# A nanobody interface with a cysteine methyltransferase from Anaerolineae bacterium

Target sequence: MPERNFFEKVWLVTLQIPRGRVTWYGAIAEMLDAPRAARTVGWALNALTPEQSQRIPWQRVINKAGRCSIRHAGLTPDDQQALLEEEGIEFDERGYTDFGRFGWEGLTPEEVRELLARGRLPWETDSISG

Starting nanobody, numbered sequentially along the chain: QVQLQESGGGLVQAGGSLRLSCAASGRTDSILITGWFRQAPGKEREFVAAVNWNDGHTYYADSVKGRFTISRDNAKNTVFLQMNSLKPEDTAVYYCAGLRFLRIVSNAEDYDYWGKGTQVTVSS

This is the structural model for those sequences.
């Protein structure tokens, strides 16, 4: 069975965030049974290469207050917000969004277990021959 | 629970075109990949095309490249298969399928949700 390191687990969960929805760093950490690892989730997203960033929806992870806070590949929180607005997510004049409207409900523990056991990253399965 | 409903099938002459639709309802945000498969009488179900909802990446079987185009409408949870330059050998029941986690998109056994299928018949 392929062993996933923590960064890869973060990327697999992030891939599951639907277009038009957001979550926060701590929620991903909680799903991965590492509730104190919110900062490490941020480091995992920052570690994506530019090519990987086109395939992993890192922009859909914001801080718990509902504000964009990532700095990645030369992009700013304003760039992150623009990407999310393109997806239909709304931010108020202060740059905050409403998790009640746009929050992702996340994955159940069983769904996480299945994802980590069977899921692949985009660069692992782009060929249909596998 | 997810329900997939195909539409747009029918009878068309060789060289013609059809556009299939796959509308998803229920817990549709759990689908990462929507794919199309087809099955002709007496044959195994075969991969046709798929699209990744997150990044828009598309996949095509060699037999349909250049003739079929898969696309998506995020606002309507609908995937389209535009089928051009149709041949009699394209005659089959076409199935829409949904995949929760990214895997090998051509493996029908990995897909979690299936539509009932829509008949496409290409006459010579």
């Amino acid at each position: 069975m392929p062993e996933r390191n923590f960064f890869e687990k973060v990327w697999l969960v992030t891939l599951q965030i639907p277009r038009g929805r957001v979550t926060w760093y701590g929620a991903i950490a909680e799903m991965l049974d590492a509730p104190r690892a919110a900062r490490t989730v941020g480091w995992a997203l920052n570690a994506l290469t530019p090519e990987q960033s086109q395939r992993i929806p890192w922009q859909r992870v914001i801080n718990k207050a509902g504000r964009c806070s990532i700095r990645h590949a030369g992009l700013t929180p304003d760039d992150q917000q623009a990407l999310l607005e393109e997806e239909g997510i709304e931010f108020d004049e202060r740059g905050y969004t409403d998790f009640g409207r746009f929050g992702w409900e996340g994955l159940t523990p069983e769904e996480v277990r299945e994802l980590l056991a069977r899921g692949r990253l985009p660069w692992e399965t782009d060929s249909i021959s596998g | 629970q997810v329900q997939l409903q195909e539409s747009g099938g029918g009878l068309v002459q060789a060289g013609g075109s059809l556009r299939l639709s796959c509308a998803a309802s229920g817990r549709t945000d759990s689908i990462l990949i929507t794919g199309w498969f087809r099955q002709a009488p007496g044959k195994e179900r075969e991969f046709v095309a798929a699209v990744n909802w997150n990044d828009g990446h598309t996949y095509y079987a060699d037999s349909v490249k250049g003739r079929f185009t898969i696309s998506r409408d995020n606002a309507k949870n609908t995937v389209f298969l535009q089928m051009n330059s149709l041949k009699p050998e394209d005659t089959a029941v076409y199935y829409c399928a949904g995949l929760r986690f990214l895997r090998i998109v051509s493996n029908a056994e990995d897909y979690d949700y299936w539509g009932k299928g829509t008949q496409v018949t290409v006459s010579s």

All structures were computer models, and all effects on binding were predicted from them rather than measured.

## Contacts across the three CDR loops

In round 1, the R27K variant was built from the starting design, which served as the template. It was predicted to be neither stronger nor weaker as a binder. Arg27 in CDR1 had only grazed target Glu111, and lysine made no lasting contact, so little appeared to depend on this side chain. The swap was not kept.

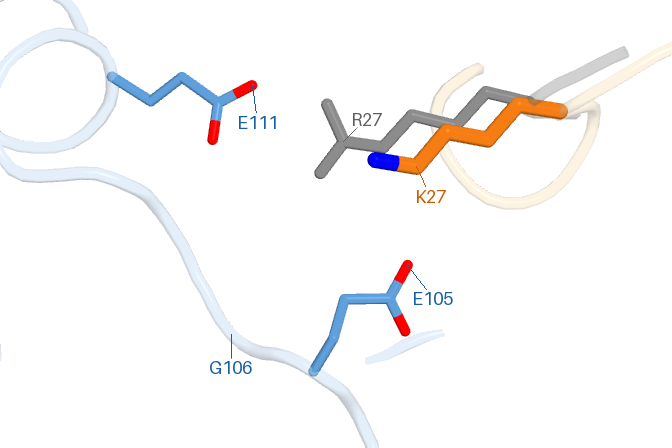
The R27K swap near target Glu105, Gly106 and Glu111, with the old side chain in gray, the new one in orange and target residues in blue. The close-ups each come from a single predicted structure, whose polar contacts are dashed; the text goes by what most predictions agree on, which may be fewer bonds.

In round 2, the pair D29S and I104N was inconsequential for predicted binding. Serine at CDR1 position 29 rested against target Pro18, as aspartate had. In CDR3, Ile104 had lain against target Arg120 and Gly130, whereas asparagine only brushed target Ile128. Both positions seemed to tolerate a small polar residue, and the template was unchanged.

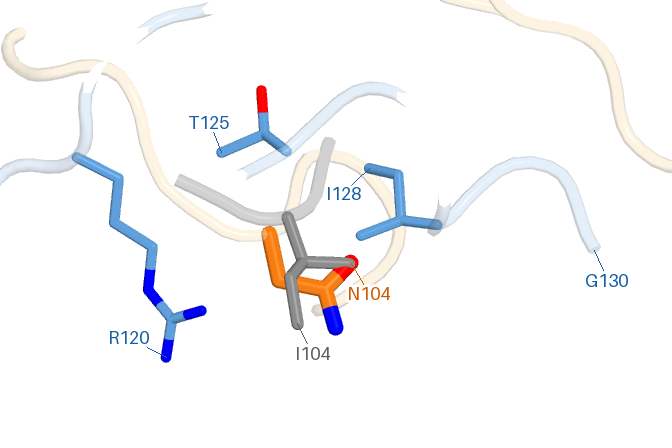
The I104N swap with target Arg120, Thr125, Ile128 and Gly130.

In round 3, the binder with H57N and L102R was expected to bind far less avidly than the template. His57 in CDR2 had leaned on target Arg55, a contact that asparagine lost. Leu102 in CDR3 had nestled among target Leu15, Arg120, Pro122 and Thr125. Arginine kept the backbone hydrogen bond to Arg120 and the contact with Pro122, but lost the rest, and the binder shifted. A charged side chain plausibly suited this largely nonpolar site poorly, although either swap could have been responsible. Both were discarded.

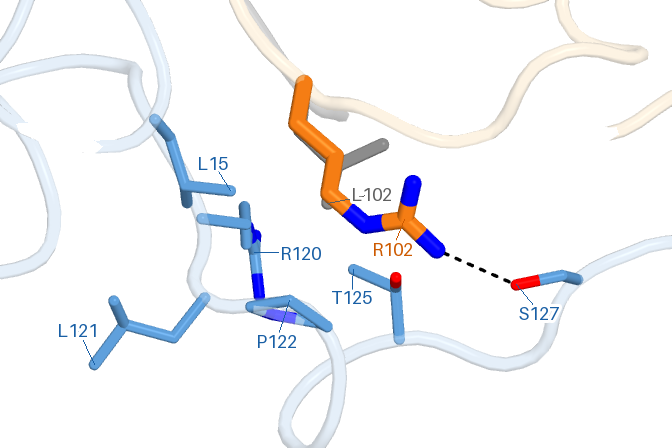
The L102R swap among target Leu15, Arg120, Pro122 and Thr125.

Round 4 built D55R and I104P into the template and gave a much weaker predicted binder, which was rejected. The model could not place it reliably on the target. Binder Asp55 in CDR2 had formed a salt bridge with target Arg55, so an arginine there would have brought like charges together. Proline at 104 may also have restricted the CDR3 backbone, and the two effects could not be separated.

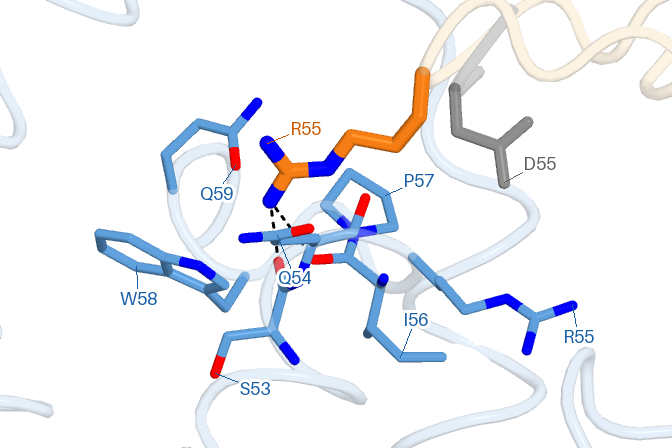
The D55R swap beside target Gln54, Arg55 and Pro57.

In round 5, H57Y was beneficial for predicted binding. Tyrosine preserved the contact that histidine had made with target Arg55 and, in this model, also reached target Asp126. A broad aromatic ring can lie against an arginine side chain and interact with its positive charge, which may explain the gain. This variant became the template.

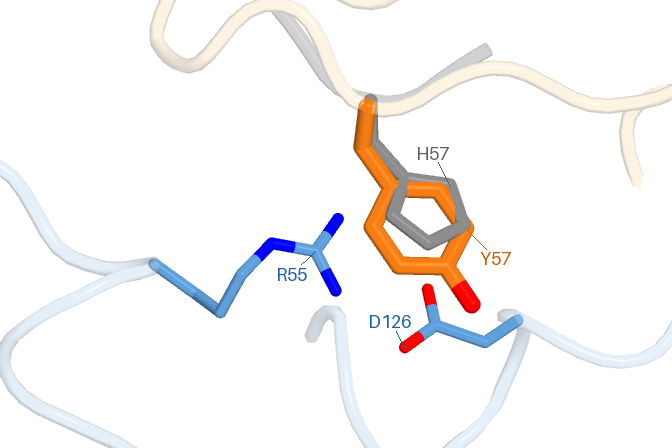
The H57Y swap with target Arg55 and Asp126.

## CDR3 and its neighbors in CDR1 and CDR2

In round 6, the binder with F101Y and I104E was expected to bind more avidly than the template. Phe101 in CDR3 had contacted target Gln16, Glu114 and Leu115. Tyrosine gave up Gln16, but stayed against Glu114 and Leu115, extended to Arg118 and Gly119, and hydrogen-bonded to Glu114. Glu104 lost isoleucine's contact with target Arg120 and had no stable partner, while binder Asn54 gained a contact with target Leu15. The tyrosine hydroxyl offered an attractive explanation, but the glutamate's negative charge near target arginines may also have mattered. Both swaps were carried into the template.

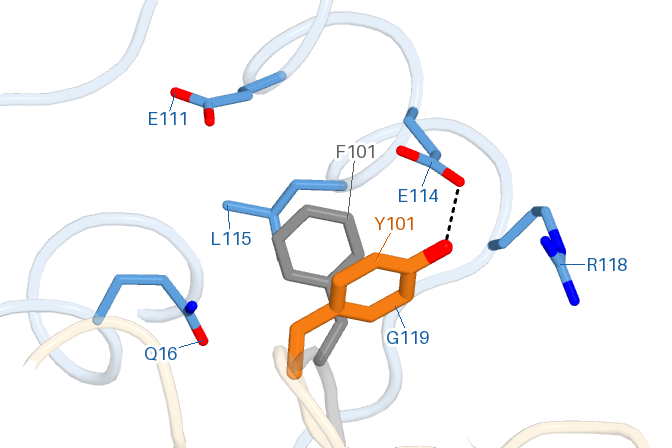
The F101Y swap with target Gln16, Glu114, Leu115, Arg118 and Gly119.

In round 7, L32Y and R100Y were introduced together, giving a far weaker predicted binder. Tyr32 in CDR1 still met target Leu15, as leucine had, but binder Asn54 and Leu102 lost touch with that residue. Arg100 in CDR3 had made a salt bridge with target Glu114 and, through its backbone, a hydrogen bond to target Gln16. Tyr100 made neither and only skimmed the surface. New polar contacts from binder Tyr59 and Glu104 apparently did not compensate, and neither swap was kept.

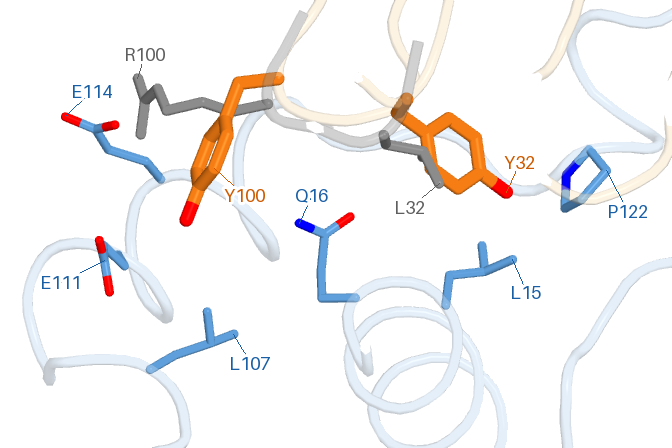
The R100Y and L32Y swaps with target Leu15, Gln16, Leu107, Glu111 and Glu114.

In round 8, L32A with Y59K was very harmful to predicted binding, and no dependable bound arrangement emerged. Binder Leu32 had covered target Leu15, and Tyr59 in CDR2 had covered target Ile128. Alanine offered much less nonpolar surface, and lysine replaced a ring with a flexible, charged chain. Either change could have undermined the interface, and the pair was dropped.

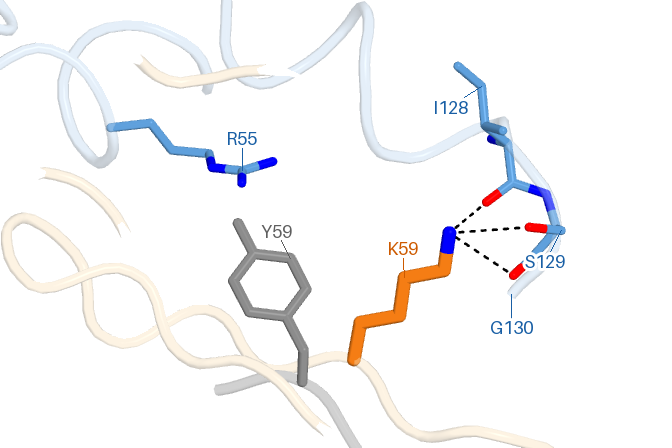
The Y59K swap near target Arg55, Ile128, Ser129 and Gly130.

In round 9, the binder with Y57H and Y101F was expected to bind less avidly than the template. His57 touched target Arg55 and also Asp126, suggesting that reaching Asp126 was not what had distinguished tyrosine. Phe101 lost the hydrogen bond to target Glu114 and the contacts with Arg118 and Gly119, moving toward Gln16 and Glu111. Binder Arg100 switched its salt bridge from Glu114 to Glu111. The result supported the two tyrosines jointly, without showing the share of each, and both stayed in the template.

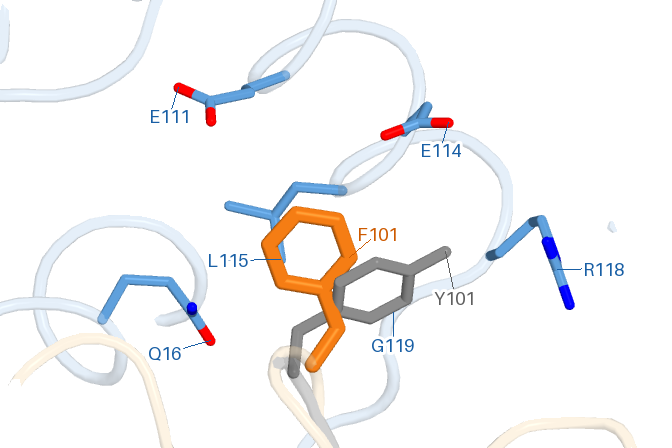
The Y101F swap with target Gln16, Glu111, Glu114, Leu115 and Arg118.

## The target surfaces around Arg55 and Leu15

In round 10, the Y57S variant was built from the template and proved a much weaker binder in the prediction. Serine did not maintain the contact with target Arg55. Binder Asn54 also moved its hydrogen bond from the backbone of target Arg55 to that of Leu15, and binder Leu32 came away from Leu15. The ring at 57 therefore seemed to help position its neighbors, and it was retained.

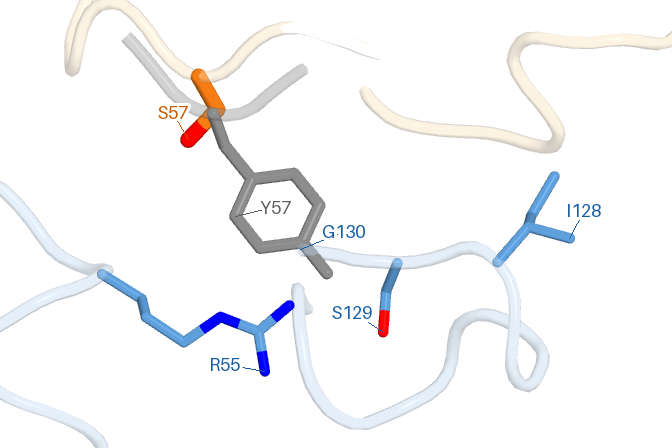
The Y57S swap near target Arg55 and Ile128.

In round 11, N107S made no appreciable difference to predicted binding. Neither asparagine nor serine at this CDR3 position engaged the target consistently. Binder Leu102 picked up target Leu121, and binder Glu104 formed a salt bridge with target Arg120, but these additions brought no evident benefit. The template stood.

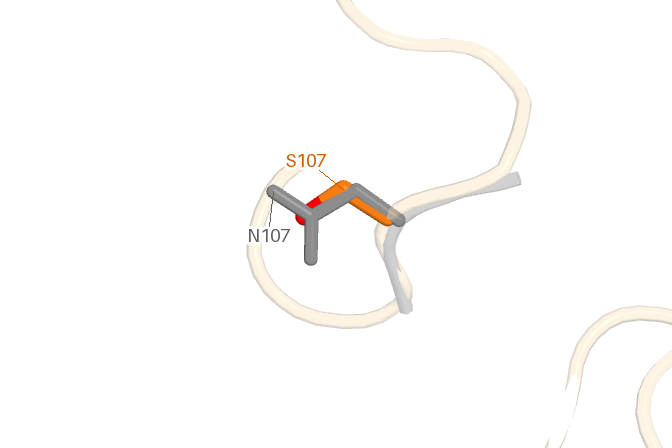
The N107S swap, with no target residue close enough to be drawn.

In round 12, the binder with N52P and Y101I was expected to bind much less avidly than the template. Asn52 in CDR2 had only lightly touched target Arg55, and proline lost even that. Ile101 stayed against target Glu114 and Leu115, but lacked tyrosine's hydrogen bond and its reach to Arg118 and Gly119. Binder Asn54 again lost its bond to the Arg55 backbone. A distorted CDR2, a smaller contact surface at 101, or both could have been the cause, and the swaps were discarded.

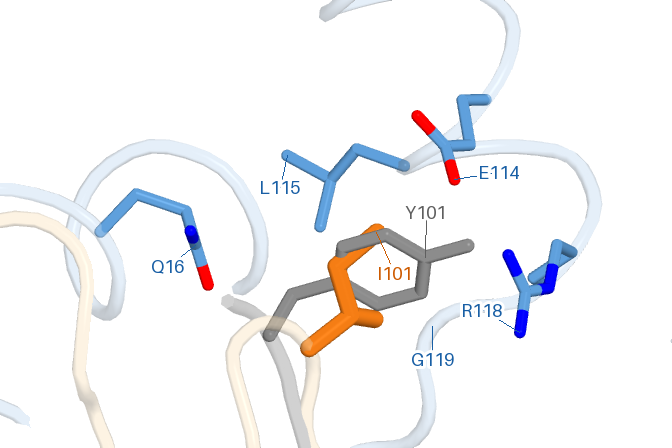
The Y101I swap with target Gln16, Glu114, Leu115, Arg118 and Gly119.

Round 13 made D55E in the template and yielded a far weaker predicted binder. The charge was conserved, but glutamate paired with target Arg60 in place of target Arg55. The binder shifted, with Asp29 leaving target Pro18 and both Leu32 and Asn54 leaving target Leu15. One extra methylene was apparently enough to misplace the carboxylate, so aspartate was kept.

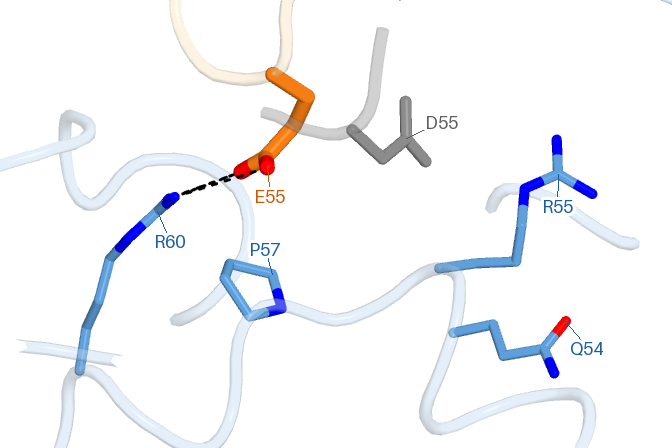
The D55E swap with target Gln54, Arg55, Pro57 and Arg60.

In round 14, L32F was harmful to predicted binding. Phenylalanine still contacted target Leu15, but binder Asn54 lost that residue and binder Asp29 lost target Pro18. The bulkier ring may have held neighboring residues away from the surface, consistent with the loss of contacts around Leu15 in the Tyr32 variant. Leucine remained in the template.

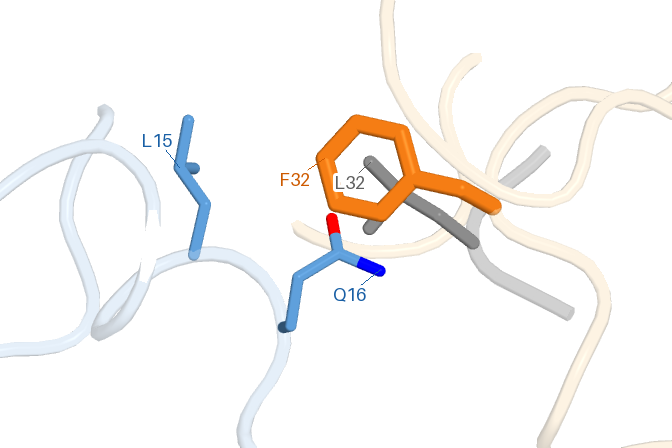
The L32F swap with target Leu15 and Gln16.

## The binder's tyrosines and their target partners

In round 15, the binder with Y101D was expected to bind far less avidly than the template, and its position on the target could not be modelled with confidence. Aspartate removed the ring that had covered target Leu115 and replaced a hydrogen-bond donor to target Glu114 with a like charge. Lost surface and repulsion probably both contributed. The swap was rejected.

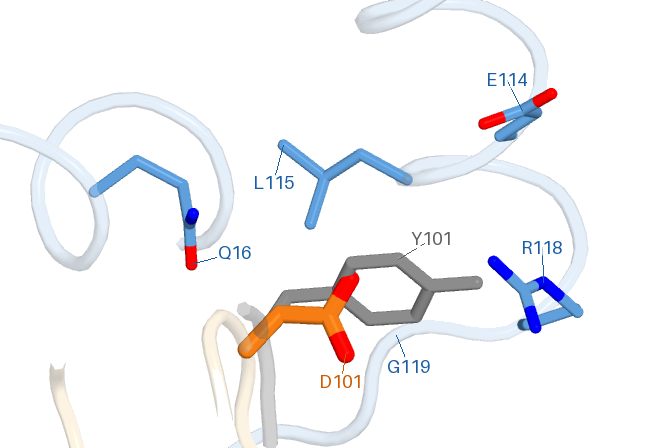
The Y101D swap near target Glu114, Leu115, Arg118 and Gly119.

In round 16, the variant combining Y57S and Y59F was a much weaker predicted binder and was set aside. Phe59 rested on target Ile128 as tyrosine had, while Ser57 again failed to hold target Arg55. Binder Asn54 lost target Pro57 and its bond to the Arg55 backbone. Since Y57S alone had caused a large drop, this round said little about the hydroxyl at 59.

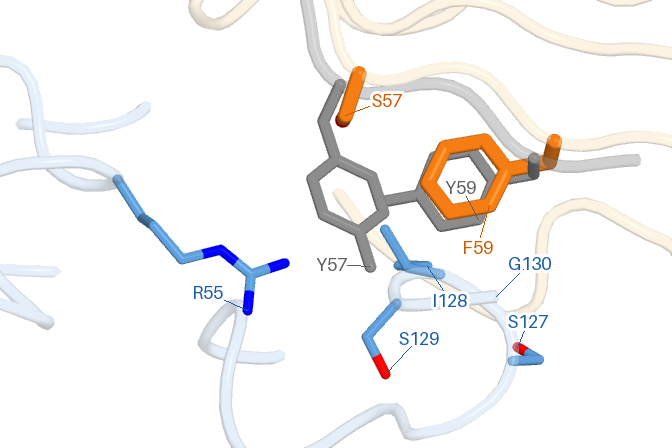
The Y59F and Y57S swaps near target Arg55, Ser127 and Ile128.

In round 17, Y57D was severely harmful to predicted binding. Aspartate formed a salt bridge with target Arg55, yet binder Asn54 once more exchanged the Arg55 backbone for that of target Leu15 and lost target Pro57. A complementary charge apparently could not replace the shape of the ring, and the template was unchanged.

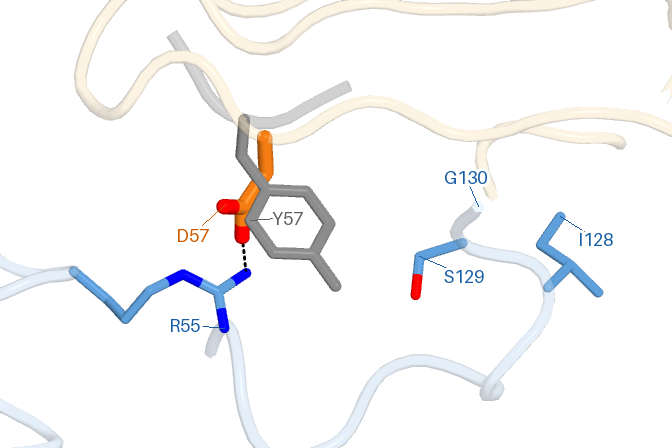
The Y57D swap near target Arg55 and Ile128.

In round 18, the binder with Y57I and D110E was expected to bind much less avidly than the template. Ile57 still touched target Arg55, but binder Asn54 rearranged as it had with serine and aspartate, hinting that nonpolar bulk alone was insufficient. Asp110 in CDR3 had formed a salt bridge with target Arg118, which the longer glutamate only grazed. Either swap could have caused the decline, and neither was adopted.

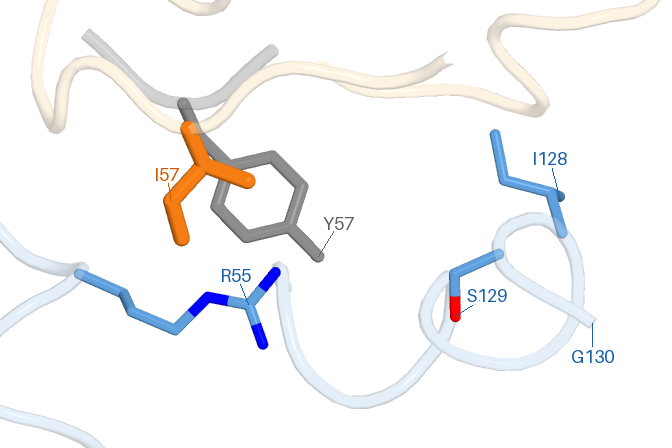
The Y57I swap near target Arg55 and Ile128.

## The interface as a whole

The best design was the template from round 6. It carried H57Y, F101Y and I104E, had a confidently modelled interface, and was predicted to bind more strongly than the starting nanobody.

Its sequence was: QVQLQESGGGLVQAGGSLRLSCAASGRTDSILITGWFRQAPGKEREFVAAVNWNDGYTYYADSVKGRFTISRDNAKNTVFLQMNSLKPEDTAVYYCAGLRYLREVSNAEDYDYWGKGTQVTVSS

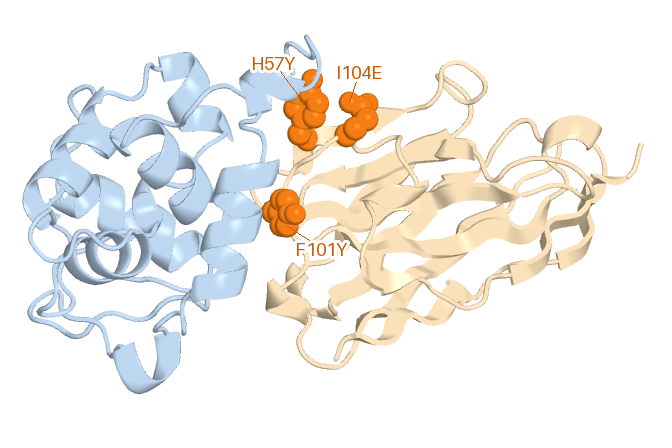
The whole final complex, with the target in pale blue, the binder in pale orange and the side chains that differ from the start as orange spheres.

Around target Arg55, the predictions favored an aromatic ring at binder position 57, preferably tyrosine, and the short acidic side chain of Asp55. The better models also kept binder Asn54 hydrogen-bonded to the target's Arg55 backbone.

Along the target helix bearing Glu114 and Arg118, they favored a ring at binder position 101, with tyrosine able to donate a hydrogen bond to Glu114. Binder Arg100 and Asp110 supplied complementary charges, although they were changed only in paired swaps. Target Leu15 was best matched by a medium-sized aliphatic residue at binder position 32. Binder Leu102 near target Pro122 and binder Tyr59 against target Ile128 also appeared worth preserving, again on the evidence of paired swaps. Binder positions 27, 29, 104 and 107 tolerated some variation.

The predictions argued against small or nonaromatic residues at binder position 57, a longer acid at 55, a bulky ring at 32 and a negative charge at 101. They favored side chains that preserved the fit of their neighbors over those that merely added a salt bridge.